Nanobody substitutions against a STAS/SEC14 domain-containing protein

The target is a STAS/SEC14 domain-containing protein from Pseudomonadota.

Target sequence: MSATFSIDTEPELDLVRITMAGLFTSEDIKAFYEARDAAHARLTCRRNWHLTINDLRGMKIQPQESVVRFQQMLGAPEYRSRRLAFVIGRTLARSQLQRALSERGPDTRCFDSVAEAEAWLFQGAIMGSLRAAG

Starting nanobody, numbered sequentially along the chain: EVQLVESGGGLVQAGESLRLSCAASGSLAGYVYIGWYRQPPGKQREGVAAIFQSGLELYAESVKGRFAISKANAKNTVYLQMNSLRPEDTAVYYCKVRTDTGGYWGQGTQVTVSS

This is the structural model for those sequences.
């Protein structure tokens, strides 16, 4: 099963939306890195002011070498977002992800649904020129 | 694919109200959010309001308390109620829908507020 992904930037909301599915080889991860760089270039906010939601519900359990590469990607300080939400069901893939995220701290969380992820991401946040009511 | 048609724009006096409508072709059941953006004369487009599938509402600080976004699910339509309009609200207003496959924009409707 080949990897698929999409990365979309919503600069009006200071938001990056990512979807990932399948099993990633080293070449797939390299392509993902390049797409992430291009997507971040479309942001108009200062570095690290963006929010990120990453929908991983289609991801399979990854080989450990791929987990290490993803951890390195998440550790790159120039791409760190104010908050990072993952959408991934309660599966072995989620357990793998949570172990990989142990060093990220409270600004990174996993959720069962996009709605729950967005509620947490946007609570009290300024998004472009917008902010949540209440 | 979603197509959007805005309506309800026009010329009004300061202090008056307008209601903008955004009618969508196809189903909005799978939308992530629907929003209103505006482009004032000679300025970049800016966010005005958004409503997410969860019910979360976002507003620009300059319109908070005066504008209200809502969705009529049965009519596949999103509204922007604009009260206490000011000349600085003059702009072309665009509807945007975000789905899991991308963002779709309407062609815009002009709102002009005279003093």
């Amino acid at each position: 099963m080949s990897a698929t992904f999409s990365i979309d930037t919503e600069p009006e909301l200071d938001l990056v939306r990512i979807t990932m599915a399948g099993l990633f080889t080293s070449e797939d991860i390299k392509a993902f890195y390049e797409a992430r760089d291009a997507a971040h270039a479309r942001l108009t906010c200062r570095r690290n002011w963006h929010l990120t939601i990453n929908d991983l519900r289609g991801m399979k359990i990854q080989p450990q070498e791929s987990v290490v590469r993803f951890q390195q990607m998440l550790g790159a300080p120039e791409y760190r977002s104010r908050r990072l939400a993952f959408v991934i069901g309660r599966t072995l893939a989620r357990s793998q992800l949570q172990r990989a995220l142990s060093e990220r701290g409270p600004d990174t969380r996993c959720f069962d649904s996009v709605a729950e992820a967005e509620a947490w991401l946007f609570q009290g946040a300024i998004m472009g020129s917008l902010r949540a009511a209440g | 694919e979603v197509q959007l048609v805005e309506s309800g724009g026009g010329l009004v006096q300061a202090g008056e109200s307008l209601r903008l409508s955004c009618a969508a072709s196809g189903s909005l059941a799978g939308y992530v959010y629907i929003g209103w953006y505006r482009q004032p004369p000679g300025k970049q487009r800016e966010g005005v309001a958004a409503i997410f599938q969860s019910g979360l509402e976002l507003y620009a600080e300059s319109v908070k308390g005066r504008f209200a976004i809502s969705k009529a699910n049965a009519k596949n339509t999103v509204y922007l109620q604009m009260n206490s309009l000011r000349p600085e609200d003059t702009a072309v207003y665009y509807c945007k829908v975000r789905t899991d496959t991308g963002g779709y924009w309407g062609q815009g409707t002009q709102v002009t507020v005279s003093s």

Nothing here is measured in a lab: every structure and every effect on binding is a computed prediction.

1. What happens to binding when the nanobody carries Y33→I/L56→G? Result: predicted binding deteriorates sharply. In the starting design, our first template, Y33 in CDR1 hydrogen bonds to the target's E10 and packs against its E10 and L13, while L56 in CDR2 rests on the target's F122. Isoleucine cannot make that hydrogen bond, and glycine has no side chain to pack. The candidate has no reliable docked structure, and either substitution could be responsible. The template stays.

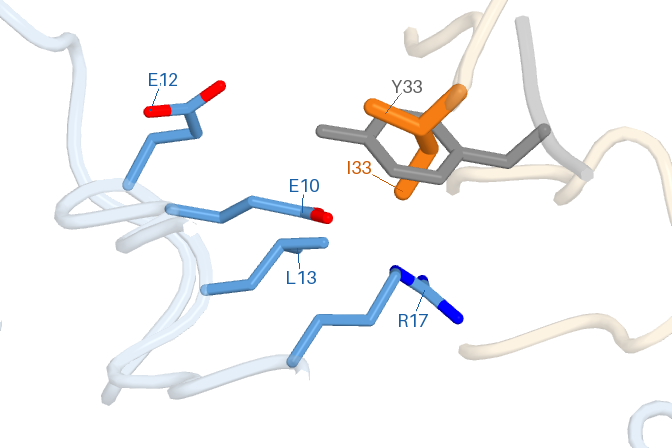
Y33→I near the target's E10, E12, L13 and R17, with the old side chain in gray, the new one in orange and target residues in blue. Here and below, any dashes link polar atoms that lie close in one sampled model; a bond that most other predictions lack is treated as absent in the text.

2. Does G30→S/V32→L enhance binding to the target? Result: yes, it is predicted to enhance binding greatly. Both positions lie in CDR1. Residue 30 makes no consistent target contact as glycine or serine. V32 only grazes the target's R17 and E118, whereas the longer leucine packs against V114 on a target helix. That hydrophobic contact is a plausible source of the gain, though serine could also help by restricting the loop. Both substitutions enter the template.

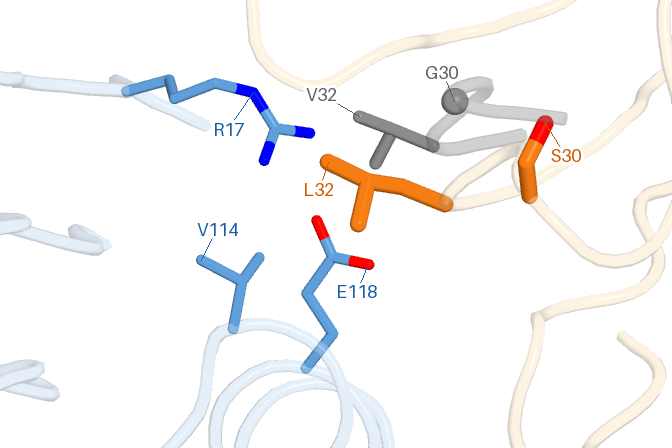
V32→L and G30→S, with the target's R17, V114 and E118.

3. Does Q53→S/R98→Q improve complementarity at the interface? Result: no, modelled binding becomes much worse. The template's Q53, in CDR2, packs on the target's A115. Its R98, in CDR3, forms salt bridges with D8 and E10 on a target strand, while lying against the like-charged R17. Glutamine removes the positive charge that suits those acids, and serine shortens the reach toward A115. Either loss may explain why the candidate cannot be placed with confidence, and neither substitution is kept.

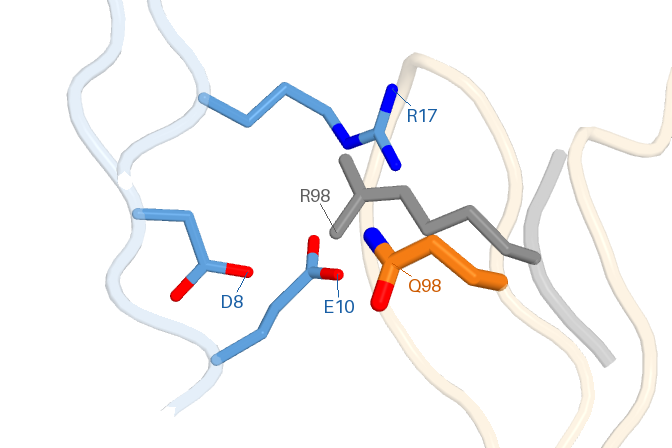
R98→Q beside the target's D8, E10 and R17.

4. In what direction, if any, would L32→W move binding? Result: steeply downward, according to the prediction. Leucine at this CDR1 position packs on the target's V114, but tryptophan lies against D8, E10 and R17 instead, and the nanobody shifts on the target. In the new pose, the binder's S54 touches the target's A115 and its R98 moves away from R17, yet these changes do not compensate. The large ring seems unable to fit where leucine sits, so L32 stays.

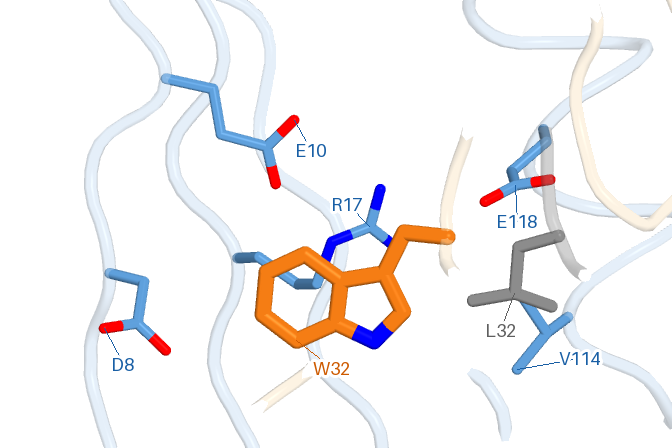
L32→W among the target's D8, E10, R17, V114 and E118.

5. Which better describes the D100→E candidate: a stronger binder than the template, or a weaker one? Result: a stronger binder, as modelled. D100 in CDR3 has no lasting contact with the target. Glutamate carries the same charge one carbon farther out and forms a salt bridge with R57 in a target loop. It also approaches the target's negatively charged D55, but the attraction apparently outweighs that cost. Elsewhere, the binder's L32 gains packing against the target's E118. E100 joins the template.

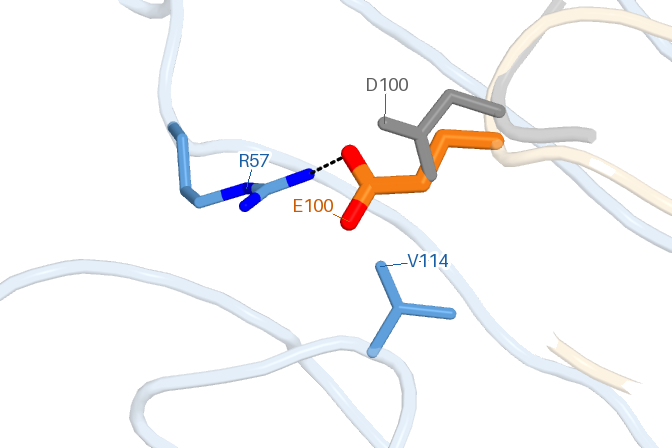
D100→E with the target's R57 and V114.

6. Does binding survive L32→K/Y33→L intact? Result: no, it is expected to weaken severely. In the template, these CDR1 neighbors cover the target's V114 and E118 (through L32) and its E10 and L13 (through Y33). Lysine brings a charge to a partly hydrophobic spot, and leucine gives up the tyrosine's ring and hydrogen bond. No dependable pose emerges, so this candidate alone cannot show which change matters. The template is unchanged.

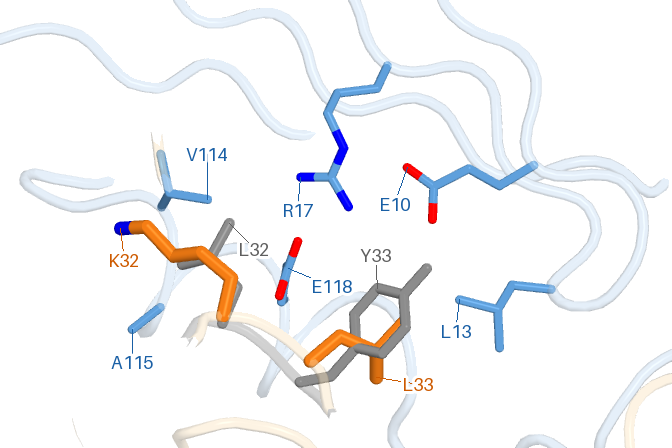
Y33→L and L32→K, laid onto the template's pose, with the target's E10, L13, R17, V114, A115 and E118.

7. What happens to binding when the nanobody carries L32→I/Y33→F? Result: it probably deteriorates a great deal. These CDR1 changes look mild. Isoleucine branches closer to the backbone than leucine, which could disturb packing on the target's V114 and E118. Phenylalanine keeps the ring but lacks the hydroxyl that bonds to the target's E10. Even so, the modelled complex is too uncertain to supply new contacts, and the pair is dropped.

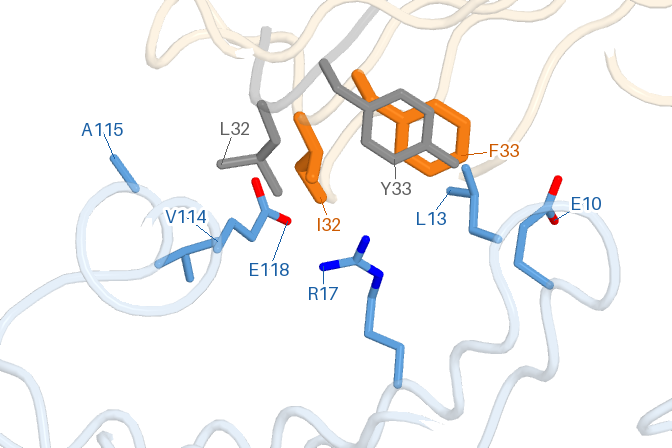
Y33→F and L32→I, with the target's E10, L13, R17, V114, A115 and E118.

8. Does Y33→F/E100→S enhance binding to the target? Result: no, it greatly reduces predicted binding. Phenylalanine again removes the hydroxyl that the binder offers to the target's E10, and serine is too short and lacks the charge to replace E100's salt bridge with the target's R57. The candidate finds no convincing placement. Phenylalanine at 33 is shared with the previous candidate, but each time it has a companion that could explain the drop. The template keeps Y33 and E100.

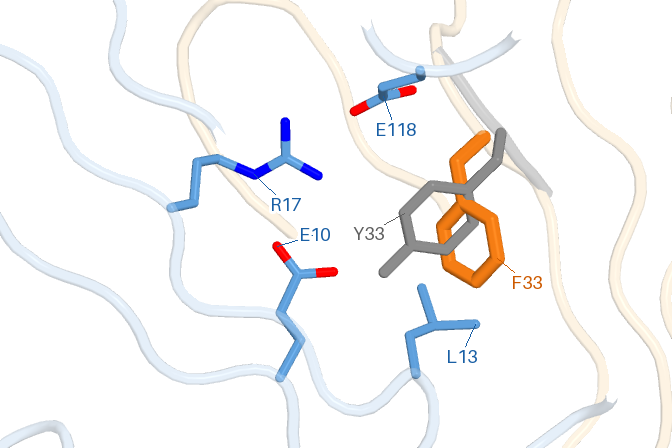
Y33→F, laid onto the template's pose, beside the target's E10, L13, R17 and E118.

9. Does F52→Y improve complementarity at the interface? Result: no, computed binding worsens dramatically. F52 in CDR2 packs against E118 and F122 on a target helix. Tyrosine adds only a hydroxyl, yet that is enough to leave the docking uncertain. A reasonable inference is that the tip of the ring has no room for an extra atom, or that a polar group is buried there without a suitable partner. F52 stays.

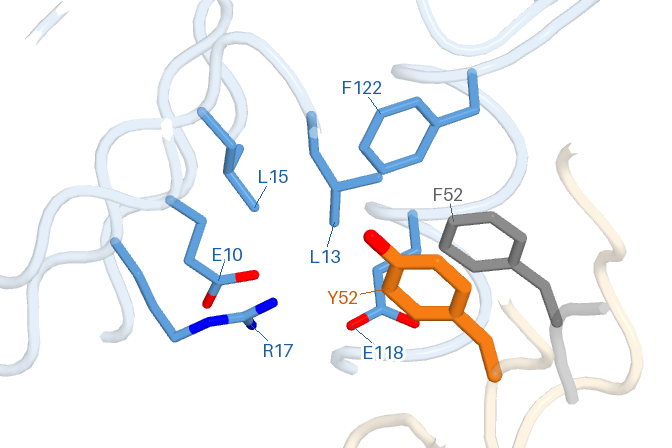
F52→Y among the target's E10, L13, L15, R17, E118 and F122.

10. In what direction, if any, would S54→L/L58→I move binding? Result: upward, in the prediction. Both positions are in CDR2. S54 hardly reaches the target's A119, while leucine packs on A115 and E116 along the same helix. Residue 58 touches the target's F122, A125 and M127 as either leucine or isoleucine. The added packing at 54 is the more visible explanation, but a better fit at 58 may contribute. Both substitutions are carried forward.

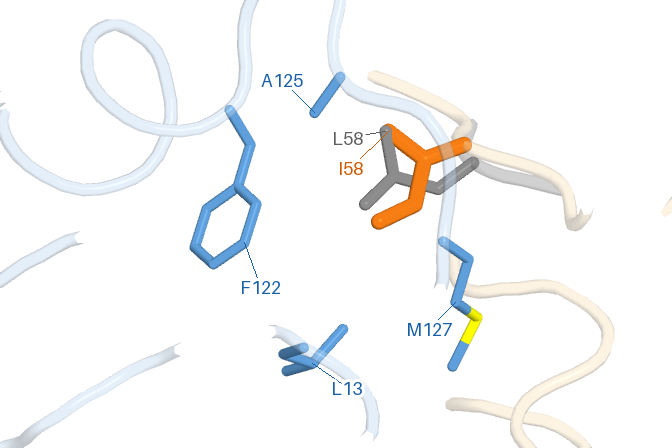
L58→I with the target's L13, F122, A125 and M127.

11. Which better describes the F52→L candidate: a stronger binder than the template, or a weaker one? Result: a weaker one, by prediction. Leucine packs on the same target residues as phenylalanine, E118 and F122, so the contacts alone do not explain the decline. A smaller, branched side chain probably fills the space less well than a flat ring, particularly next to the aromatic F122. The template retains phenylalanine.

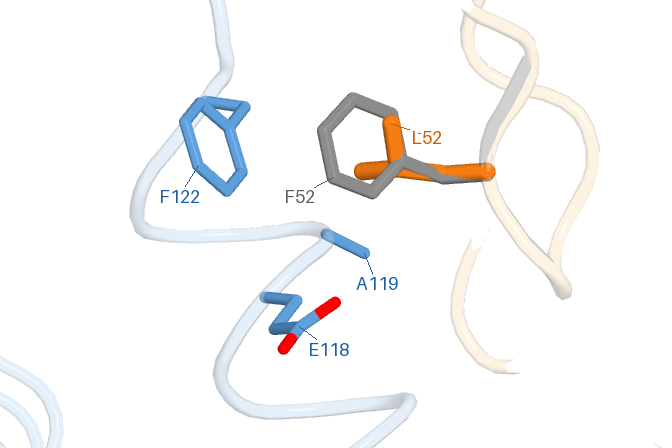
F52→L against the target's E118, A119 and F122.

12. Does binding survive L32→H/F52→M intact? Result: no, modelled binding weakens markedly. Histidine at 32 still touches the target's V114, but it is more polar than leucine and presumably a poorer partner for valine. Methionine at 52 holds on to the target's F122 and loses E118. The drop fits the earlier sensitivity of both positions, though it cannot be divided between them. Neither change is adopted.

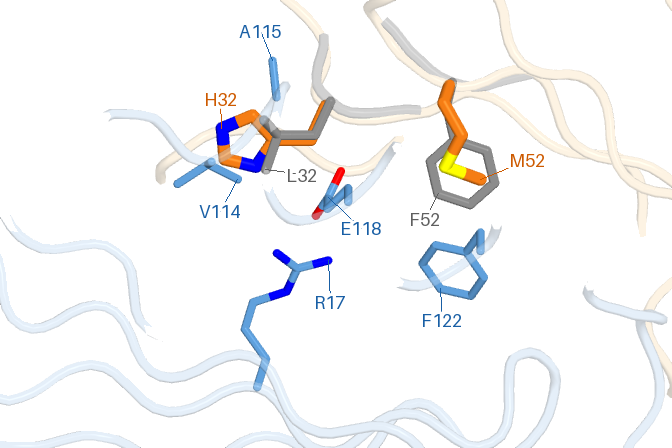
L32→H and F52→M, with the target's R17, V114, A115, E118 and F122.

13. What happens to binding when the nanobody carries Y33→R/I58→L? Result: binding probably deteriorates. Arginine at 33 forms salt bridges with the target's E10 and E118 and still packs on L13, but it also brings positive charge near the target's R17. Residue 58, back to leucine, keeps the same partners. In the framework, the binder's Y37 gains a hydrogen bond to the target's E12 while R45 loses its salt bridge to it, and in CDR3, E100 now touches the target's V114. Repulsion, the lost framework bridge or the reversal at 58 could each offset the new bridges. The template stands.

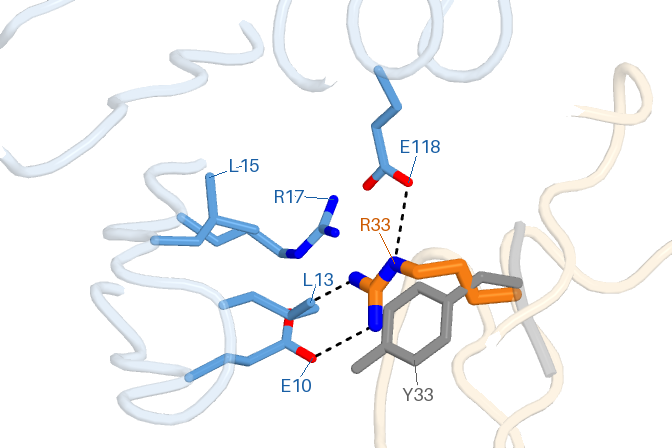
Y33→R among the target's E10, L13, L15, R17 and E118.

14. Does L54→F/Y59→L enhance binding to the target? Result: no, it is predicted to reduce binding. In CDR2, phenylalanine at 54 packs on the target's A115 and E116 just as leucine does, and residue 59 keeps its backbone hydrogen bond with the target's M127. The binder even adds packing, from L32 to the target's A115 and from E100 to its V114. These contacts offer no clear reason for the loss. L54 and Y59 remain.

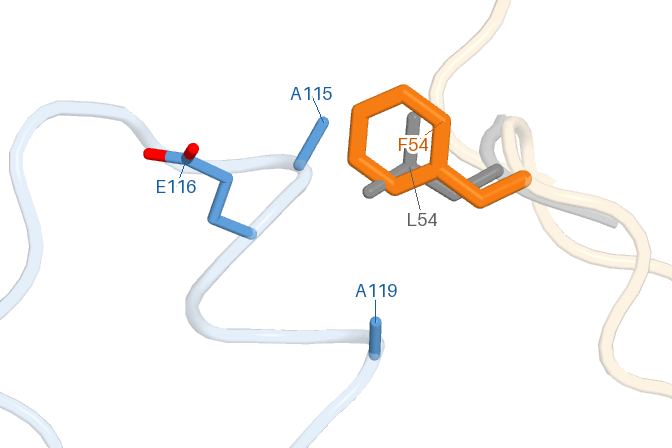
L54→F beside the target's A115, E116 and A119.

15. Does Y33→L improve complementarity at the interface? Result: no, predicted binding is essentially unchanged. Leucine loses the hydrogen bond to the target's E10 and only brushes E10 and L13. Nearby, the binder's L32 picks up the target's A115, and R98 trades its salt bridge with D8 for one with E118, which may compensate. The tyrosine's hydrogen bond is therefore dispensable in this template. That points toward L32→K as the problem in candidate 6, although the template has changed since then. With no gain, Y33 stays.

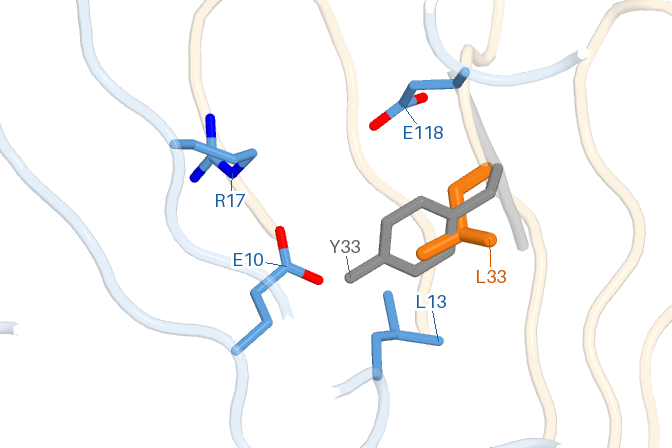
Y33→L near the target's E10, L13, R17 and E118.

16. In what direction, if any, would F52→Y/L54→K move binding? Result: far downward, as computed. The template's F52 and L54 pack along the target helix, on E118 and F122 and on A115 and E116 respectively. Lysine might in principle pair with E116, but there is no trustworthy pose to show it. Since F52→Y is very damaging alone in candidate 9, it could account for the whole loss, and we learn little about lysine. Both substitutions are discarded.

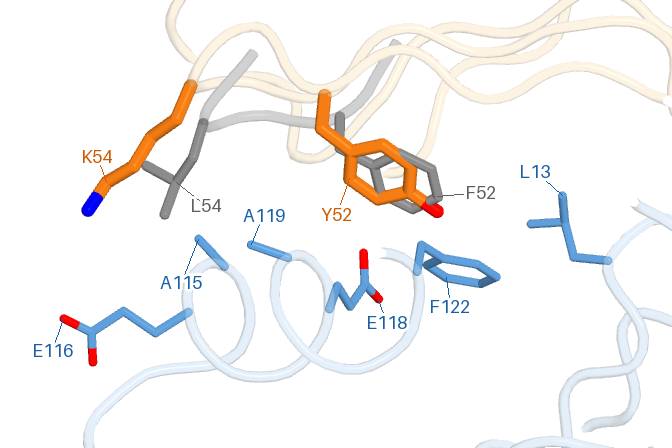
F52→Y and L54→K, with the target's L13, A115, E116, E118, A119 and F122.

17. Which better describes the L32→T/I58→V candidate: a stronger binder than the template, or a weaker one? Result: the prediction is a weaker one. Threonine at 32 keeps contact with the target's V114 and adds a hydrogen bond to E118. Valine at 58 still packs on the target's A125 and M127 but no longer reaches F122. Both side chains are smaller, and the new hydrogen bond apparently does not repay the lost hydrophobic bulk. The template is kept.

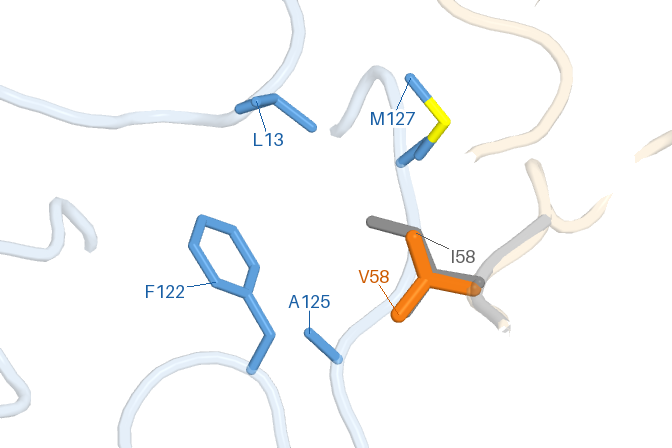
I58→V with the target's L13, F122, A125 and M127.

The best design overall is candidate 10, which carries G30→S/V32→L/S54→L/L58→I/D100→E. Its interface is modelled with confidence, and it is predicted to bind far better than the starting nanobody.

Final sequence: EVQLVESGGGLVQAGESLRLSCAASGSLASYLYIGWYRQPPGKQREGVAAIFQLGLEIYAESVKGRFAISKANAKNTVYLQMNSLRPEDTAVYYCKVRTETGGYWGQGTQVTVSS

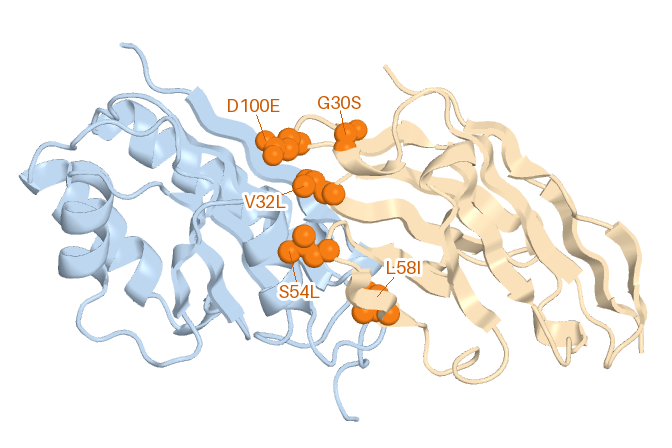
The whole final complex, with the target in pale blue, the binder in pale orange and side chains that differ from the start as orange spheres.

So what does this target want? The predictions favor closely fitted hydrophobic side chains along its helix from V114 to F122 and the loop that follows. On the binder, that means leucine at 32 against V114, phenylalanine at 52 against E118 and F122, leucine at 54 over A115 and E116, and isoleucine at 58 against F122, A125 and M127. The evidence is most direct at 32 and 52, since 54 and 58 only change alongside other positions. The binder's Q53 and L56 add packing, and the backbone of Y59 hydrogen bonds to the target's M127.

Around this core, the predictions favor matched charges. The binder's R98 pairs with the target's D8 and E10, K96 with E10, and framework R45 with E12, although none of these is tested alone. Position 100 does better with glutamate, which reaches the target's R57, than with aspartate. Position 33 accepts either tyrosine or leucine in the final template.

The predictions argue most clearly against tryptophan at 32 and tyrosine or leucine at 52. More tentatively, they disfavor polar residues at 32, arginine at 33, smaller side chains at 56 or 58, and removing the charge at 98 or 100. An added salt bridge or hydrogen bond does not by itself make a better modelled binder, so check what packing or charge balance is given up to make it.